The target is a bacterial 4-carboxymuconolactone decarboxylase: MSNDKSDNVFFDLGLQVRKEVLGAAYVDNTLNQSSDFDREFQRWITSTAWGAIWGRTELSLRDRSLITITQLASLGNLEELALHLRATKNTGLSKSDVKEALMQVGVYSGVPAANAAFRIAKKVFEEMED

The starting binder is an antibody Fv: VH: QVQLQESGPGLVKPSETLSLTCTVSGFFFSGNDYHWVRQAPGKGLEWLGVIFPDGSKNYNTPFTSRLTISVDTSKNQFSLKLSSVTAADTAVYYCARDEFNGDFHWGQGTLVTVSS VL: EIVLTQSPDFQSVTPKEKVTITCRASQSVSKYLHWYQQKPDQSPKLLIKHATTLLSGIPSRFSGSGSGTDFTLTINSLEAEDAATYYCQQENSYPLTFGQGTKLEIK

Backbone model:
Amino acid sequence: MSNDKSDNVFFDLGLQVRKEVLGAAYVDNTLNQSSDFDREFQRWITSTAWGAIWGRTELSLRDRSLITITQLASLGNLEELALHLRATKNTGLSKSDVKEALMQVGVYSGVPAANAAFRIAKKVFEEMED
Amino acid sequence: QVQLQESGPGLVKPSETLSLTCTVSGFFFSGNDYHWVRQAPGKGLEWLGVIFPDGSKNYNTPFTSRLTISVDTSKNQFSLKLSSVTAADTAVYYCARDEFNGDFHWGQGTLVTVSS
Amino acid sequence: EIVLTQSPDFQSVTPKEKVTITCRASQSVSKYLHWYQQKPDQSPKLLIKHATTLLSGIPSRFSGSGSGTDFTLTINSLEAEDAATYYCQQENSYPLTFGQGTKLEIK
Repeated sequence: MSNDKSDNVFFDLGLQVRKEVLGAAYVDNTLNQSSDFDREFQRWITSTAWGAIWGRTELSLRDRSLITITQLASLGNLEELALHLRATKNTGLSKSDVKEALMQVGVYSGVPAANAAFRIAKKVFEEMED
Repeated sequence: QVQLQESGPGLVKPSETLSLTCTVSGFFFSGNDYHWVRQAPGKGLEWLGVIFPDGSKNYNTPFTSRLTISVDTSKNQFSLKLSSVTAADTAVYYCARDEFNGDFHWGQGTLVTVSS
Repeated sequence: EIVLTQSPDFQSVTPKEKVTITCRASQSVSKYLHWYQQKPDQSPKLLIKHATTLLSGIPSRFSGSGSGTDFTLTINSLEAEDAATYYCQQENSYPLTFGQGTKLEIK
């Protein structure tokens, strides 16, 4: 079997980072609501995405959030894009930063992808406004 | 400004269903977490449950069999139904909006009395 | 379920004194502990988010400290308007739970 010690180190860090970015109670609920079908996948995401990559300090959470938003917009993963747009309250991206990132998406990934991403971002920011 | 307003009957008979509605104004409803919290007279705050943007829910353990939280996005409303009530369910009921990451915005609360 | 125990339940204090309220969690809540103020017939008002972050518009005489299981709300130089009931609340995991409350009165 794989080395569980290495996975446990990244899992603990990943859980901490995931909670910081997405919210502690929300992440706890996500992990506790997982079934036998997806439990290993959720733990694997926590270890790999959140522990092994997001947990690296060479880039700030802000920078990683910016990169993630542009990638999701470019690929058309709009539900996950909406989640990460809400997370900007925690990662320190401004509405203006997101606007500039989506402009960049339009140039390098195409107008249809950027247009869809702008619609989602507009809706999400309106819901977060007050 | 975000505004939340609870509405519903202030008096409910024992064994019946307590039903409340929270109307959210001043912005789009979707994309936030919505909670119900109650406070019995002279007592502390008790969290009842939450509904998330994707429709999933989490209910406090004592209420899992009696509590239903639902949402009507077309009316910017979410609701509470608590079945089989007793005098112990007499309380001020608050609805609340959780801005992502724990910033609750509270309604003014409505007293519901369970009495014959 | 995470139980939060506040101390004291009640305190009568003289204006200008320093007030300390504690909140102890039955298991770690990391930094995910909030402090609320509630005056009679009013909704709870968030004072401090994530153990230490003072919300905009809240007087600087309020401060919070702690992490893990032991948390403290401090009011430096109490004012008459601070007479209220104070609650800690954790948002580390569902179900969300509150402390039993601490009532402050002015002598």

The site is mostly helical and draws on three stretches of the target: roughly Lys19 to Asn29, Arg86 to Asn90, and the C-terminal end around Glu127. The light chain meets the first stretch, while the heavy chain reaches all three. Residues are numbered sequentially along each chain, not by an antibody scheme.

Nothing here is measured in the lab; structures and binding effects alike are computational predictions. Each trial makes one or two swaps in the baseline, the best design so far.

Trial 1 makes the light-chain swap S93T, at a serine that rests against the target's Asp28. The result is a poorer predicted binder. No reliable bound structure emerges, so it is only a guess that threonine's extra methyl group crowds the contact.

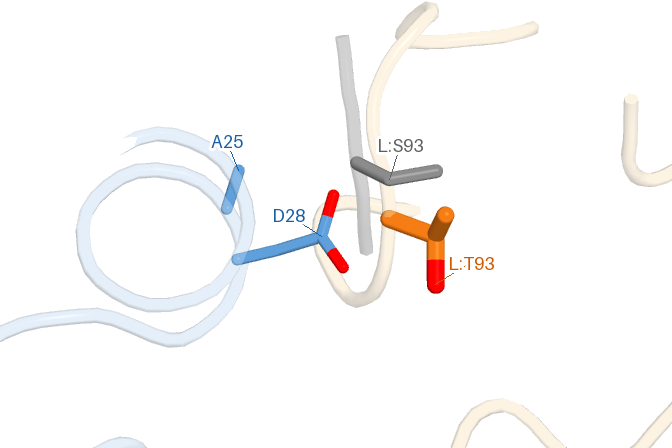
Light-chain S93T is shown with the old side chain in gray, the new one in orange, and target Ala25 and Asp28 in blue. Only one of the repeated predictions is pictured each time, with dashes for its possible hydrogen bonds; the discussion ignores those that don't recur across predictions.

Trial 2 tries heavy-chain F100Y in CDR-H3, where the phenylalanine nestles against target Leu22, Arg86 and Ala87. This is predicted to weaken binding sharply. The new contacts cannot be placed with confidence, but a snug, largely nonpolar spot may have neither room nor a partner for the added hydroxyl.

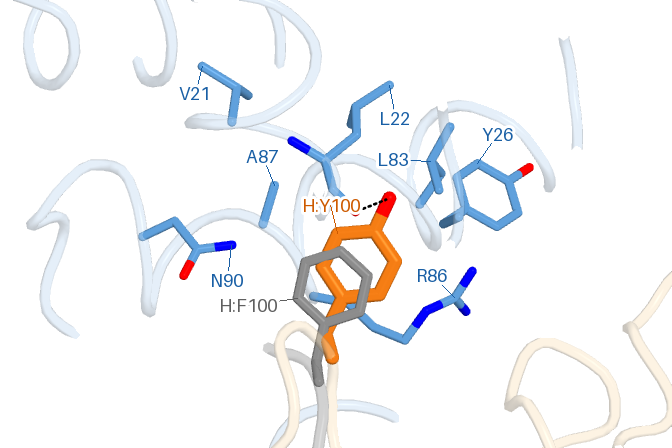
Heavy-chain F100Y is shown among target residues including Leu22, Arg86, Ala87 and Asn90.

In trial 3, heavy-chain N32Y replaces a CDR-H1 asparagine that only grazes target Glu127. Predicted binding is about the same, and the baseline stays. The tyrosine lies against target Arg86, and heavy-chain Phe27 and Phe28 pick up contacts on the C-terminal helix. Losses elsewhere may cancel these gains, among them the salt bridge from heavy-chain Glu99 to target Lys89.

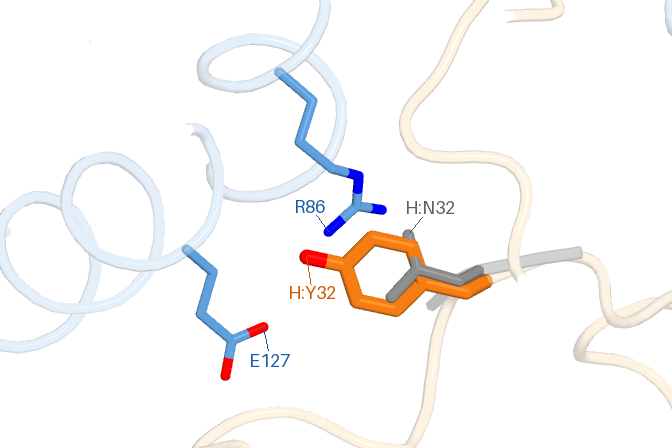
Heavy-chain N32Y is shown with target Arg86 and Glu127, with the old binder laid onto the new pose.

Trial 4 pairs heavy-chain F52S with light-chain S93N. The phenylalanine, in CDR-H2, sits against target Tyr26 and Asn29, and the light-chain serine against Asp28. Together the swaps make a far poorer predicted binder, with no dependable pose. Losing the ring's broad surface is a plausible cause, though either swap could be responsible.

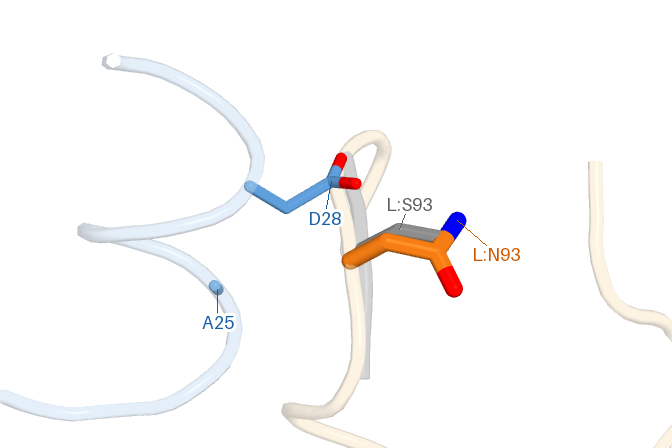
Light-chain S93N appears beside target Ala25 and Asp28.

Trial 5 combines heavy-chain F52M, at the same ring, with light-chain N92E, where the asparagine brushes target Lys19, Ala24, Ala25 and Asp28. The pair is predicted to weaken binding, and the bound arrangement is uncertain. Flexible methionine may be a poor stand-in for a flat ring, or the new negative charge may sit too near target Asp28.

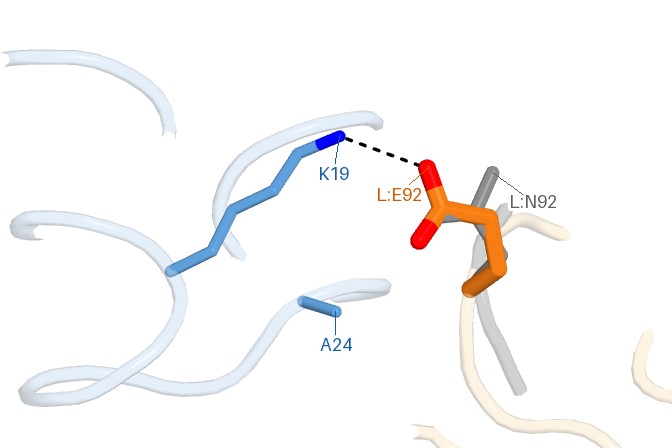
Light-chain N92E appears with target Lys19 and Ala24.

Trial 6 changes CDR-H1 with heavy-chain F28H and S30R. The phenylalanine makes slight contact with target Glu127, and the serine hydrogen-bonds to it. This variant is a poorer predicted binder. Arginine near a glutamate sounds attractive, but without a trustworthy structure the contacts cannot explain the result.

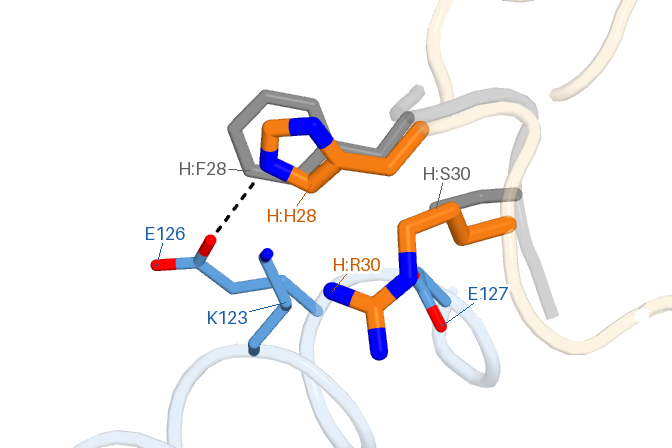
Heavy-chain F28H and S30R are shown with target Lys123, Glu126 and Glu127.

Trial 7 makes heavy-chain F52I alone, replacing the ring that meets target Tyr26 and Asn29. The swap is predicted to weaken binding greatly, and it leaves no well-defined pose. Isoleucine is hydrophobic too, so the position seems to need phenylalanine's shape as well as its greasiness.

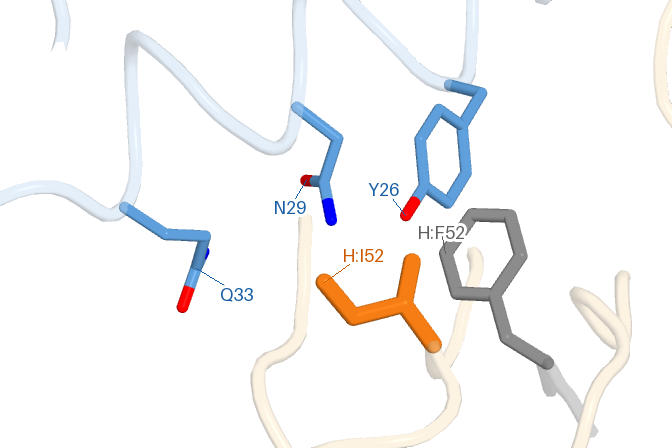
Heavy-chain F52I is shown with target Tyr26, Asn29 and Gln33.

In trial 8, light-chain L96R alters a CDR-L3 leucine that just reaches target Ala25. The outcome is a much poorer predicted binder whose contacts are unresolved. This position usually lies near the junction of the two antibody chains, where a long, charged side chain could be hard to accommodate.

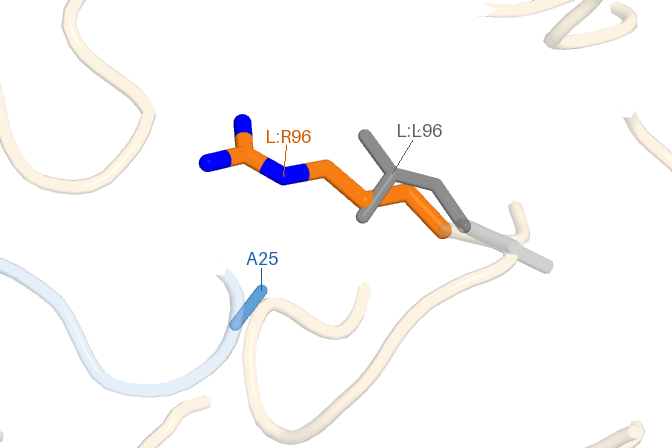
Light-chain L96R appears near target Ala25.

Trial 9 joins heavy-chain G31F to light-chain Y32D. The glycine's backbone hydrogen-bonds to target Arg86, and the tyrosine covers target Ala24. These swaps are predicted to weaken binding severely, and no convincing complex forms. The phenylalanine may be too bulky, or aspartate may be a poor cover for alanine; the trial cannot separate the two.

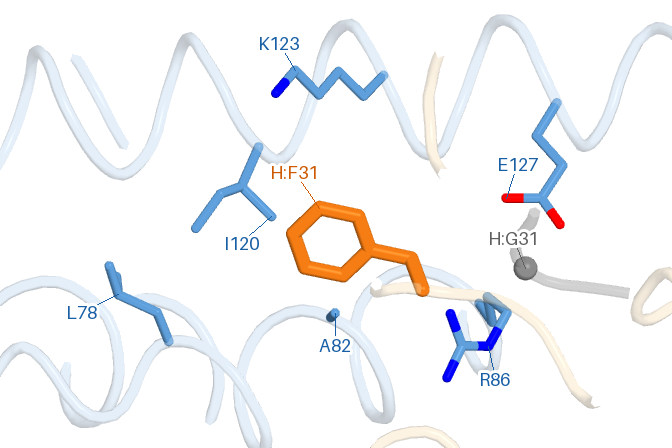
Heavy-chain G31F is shown among target residues including Ala82, Arg86, Lys123 and Glu127.

Trial 10 tests heavy-chain S30H, at the serine that hydrogen-bonds to target Glu127. Predicted binding is essentially unchanged, so the starting design remains the baseline. Histidine gives up that bond and only skims target Arg86, which suggests the bond contributes little.

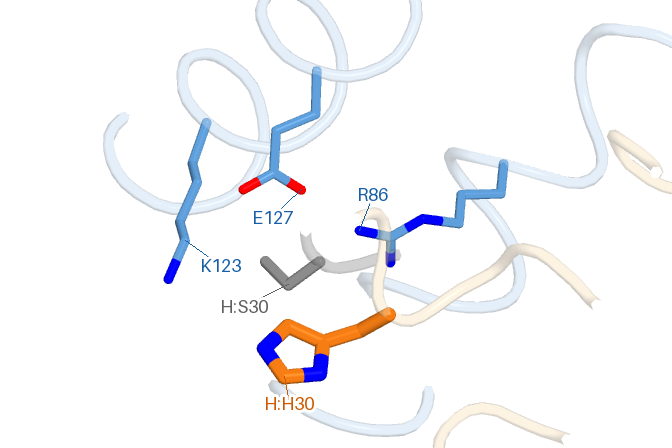
Heavy-chain S30H appears with target Arg86, Lys123 and Glu127.

Trial 11 makes heavy-chain E99N in CDR-H3. The glutamate forms a salt bridge with target Lys89 but also lies close to the negatively charged Asp130. The variant is a better predicted binder and becomes the baseline. Asn99 makes a backbone hydrogen bond to target Lys89, bonds to the backbone of Met128, and rests against that methionine. A neutral amide probably suits this mixed-charge patch because it keeps hydrogen bonding while removing the repulsion.

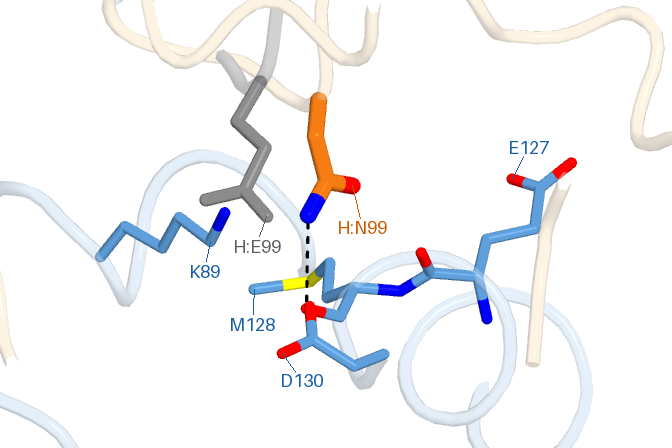
Heavy-chain E99N is shown with target Lys89, Glu127, Met128 and Asp130.

Trial 12 turns to light-chain Y94L, where the CDR-L3 tyrosine leans on target Ala25 and Asn29. The swap is predicted to strengthen binding and is carried forward. Leucine keeps the Asn29 contact and adds a backbone hydrogen bond to target Asp28, perhaps because a smaller side chain lets the loop settle closer. The heavy chain adjusts too: its Phe52 reaches target Ala25 and its Phe28 reaches Glu126, while some hydrogen bonds to Glu127 disappear.

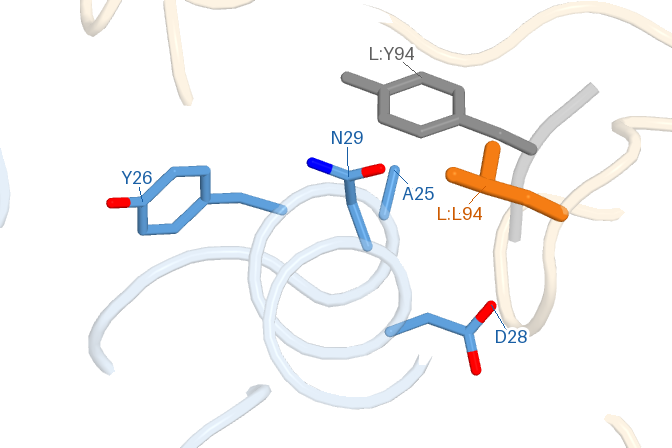
Light-chain Y94L appears with target Ala25, Tyr26, Asp28 and Asn29.

Trial 13 pairs heavy-chain S30Y and G31V. In the current baseline, the serine rests on target Glu127, and the glycine lightly touches Arg86 and Glu127. The pair gives a better predicted binder, and both swaps join the baseline. Tyr30 lies across target Lys123 and Val124, while Val31 fits among target Arg86, Val124, Glu127 and Met128. Both make backbone hydrogen bonds to Glu127, as do heavy-chain Phe29 and Asn32. The loop appears to fill the space between two helices more fully, although neither swap can take the credit alone.

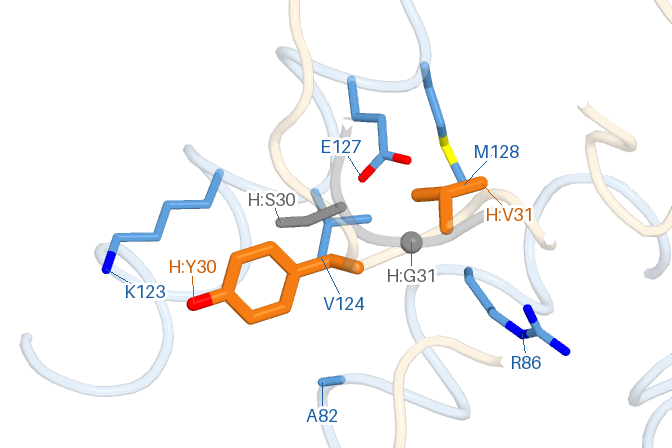
Heavy-chain S30Y and G31V are shown with target residues including Arg86, Lys123, Val124, Glu127 and Met128.

Trial 14 tries heavy-chain F52Y, at a ring that now contacts target Ala25, Tyr26 and Asn29. It is predicted to weaken binding. Tyrosine holds on to Tyr26 and Asn29 but loses Ala25. Despite new hydrogen bonds elsewhere, those from heavy-chain Asp54 to target Tyr26 and from the heavy-chain Asn32 side chain to target Glu127 are lost. Even an added hydroxyl seems to disturb how this ring sits.

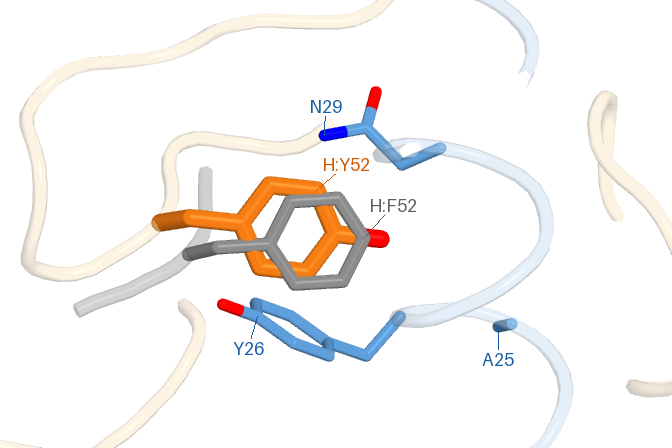
Heavy-chain F52Y appears with target Ala25, Tyr26 and Asn29.

Trial 15 combines heavy-chain N58Q and F100Q. The asparagine hydrogen-bonds to target Asn29, and the phenylalanine is surrounded by target Leu22, Gly23, Arg86, Ala87 and Asn90. The result is a poorer predicted binder. Gln58 loses the hydrogen bond, while Gln100 bonds to target Arg86 and Asn90 and meets Tyr26, but leaves Leu22, Gly23 and Ala87. The new polar contacts probably fail to repay the combined losses.

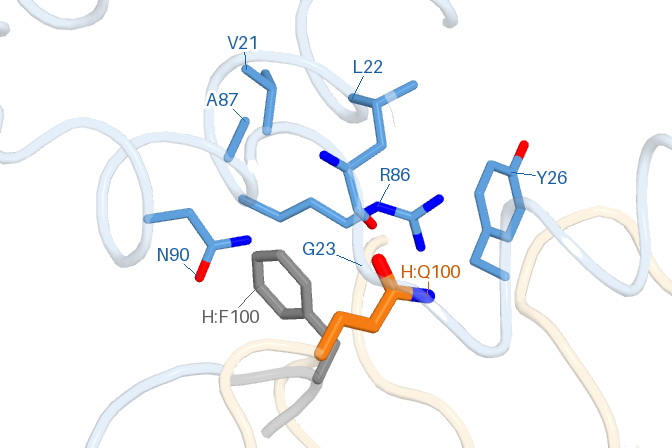
Heavy-chain F100Q is shown among target residues including Leu22, Tyr26, Arg86 and Asn90.

Trial 16 makes heavy-chain Y30S and light-chain Y32F. The heavy-chain tyrosine lies on target Lys123 and Val124, and the light-chain one on Lys19 and Ala24. Predicted binding hardly moves, and the baseline is kept. Ser30 retains the backbone hydrogen bond to target Glu127, and Phe32 extends its contacts to target Gln16 and Glu20. This hints that valine matters more than tyrosine in trial 13, though the light-chain swap could be masking a loss.

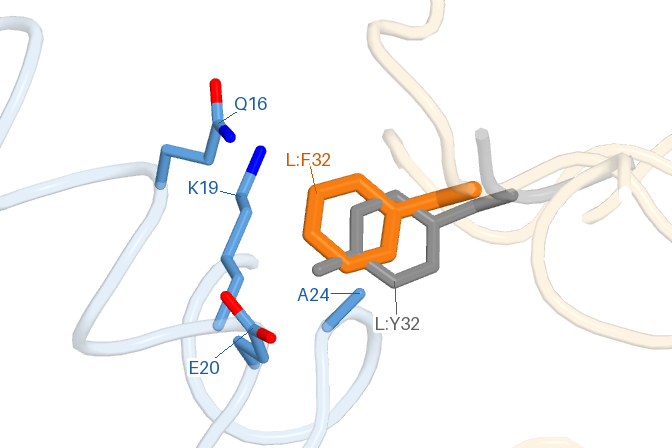
Light-chain Y32F appears with target Gln16, Lys19, Glu20 and Ala24.

The best design of the series is the one from trial 13, carrying heavy-chain S30Y, G31V and E99N with light-chain Y94L. It is a far better predicted binder than the start, and its interface is modelled with confidence.

Its sequence is: VH: QVQLQESGPGLVKPSETLSLTCTVSGFFFYVNDYHWVRQAPGKGLEWLGVIFPDGSKNYNTPFTSRLTISVDTSKNQFSLKLSSVTAADTAVYYCARDNFNGDFHWGQGTLVTVSS VL: EIVLTQSPDFQSVTPKEKVTITCRASQSVSKYLHWYQQKPDQSPKLLIKHATTLLSGIPSRFSGSGSGTDFTLTINSLEAEDAATYYCQQENSLPLTFGQGTKLEIK

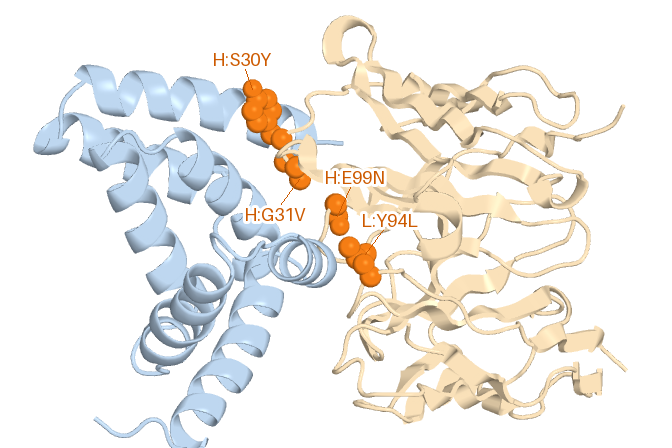
The whole final complex is shown with the target in pale blue, the binder in pale orange, and the side chains that differ from the start as orange spheres.

So what does this target want? The predictions favor phenylalanine at two heavy-chain positions: 52, against target Ala25, Tyr26 and Asn29, and 100, between target Leu22 and the helix bearing Arg86. Every variant that changes either is a poorer predicted binder, even when the replacement is tyrosine.

Around those rings, they favor a neutral amide at heavy-chain 99, near target Lys89 and Asp130, and leucine over tyrosine at light-chain 94, beside target Asp28 and Asn29. They also favor a CDR-H1 whose backbone grips target Glu127 and whose side chains cover Val124 and Met128, as heavy-chain Tyr30 and Val31 do together. Of that pair, position 30 looks the more tolerant.

The predictions argue against a negative charge close to target Asp130, arginine at light-chain 96 and threonine at light-chain 93. Paired swaps cast less certain doubt on a large ring at heavy-chain 31, a longer amide at heavy-chain 58, and acidic side chains at light-chain 32 and 92. Although the site is rich in charged residues, the predicted gains come with close packing and backbone hydrogen bonds, and none comes with added charge.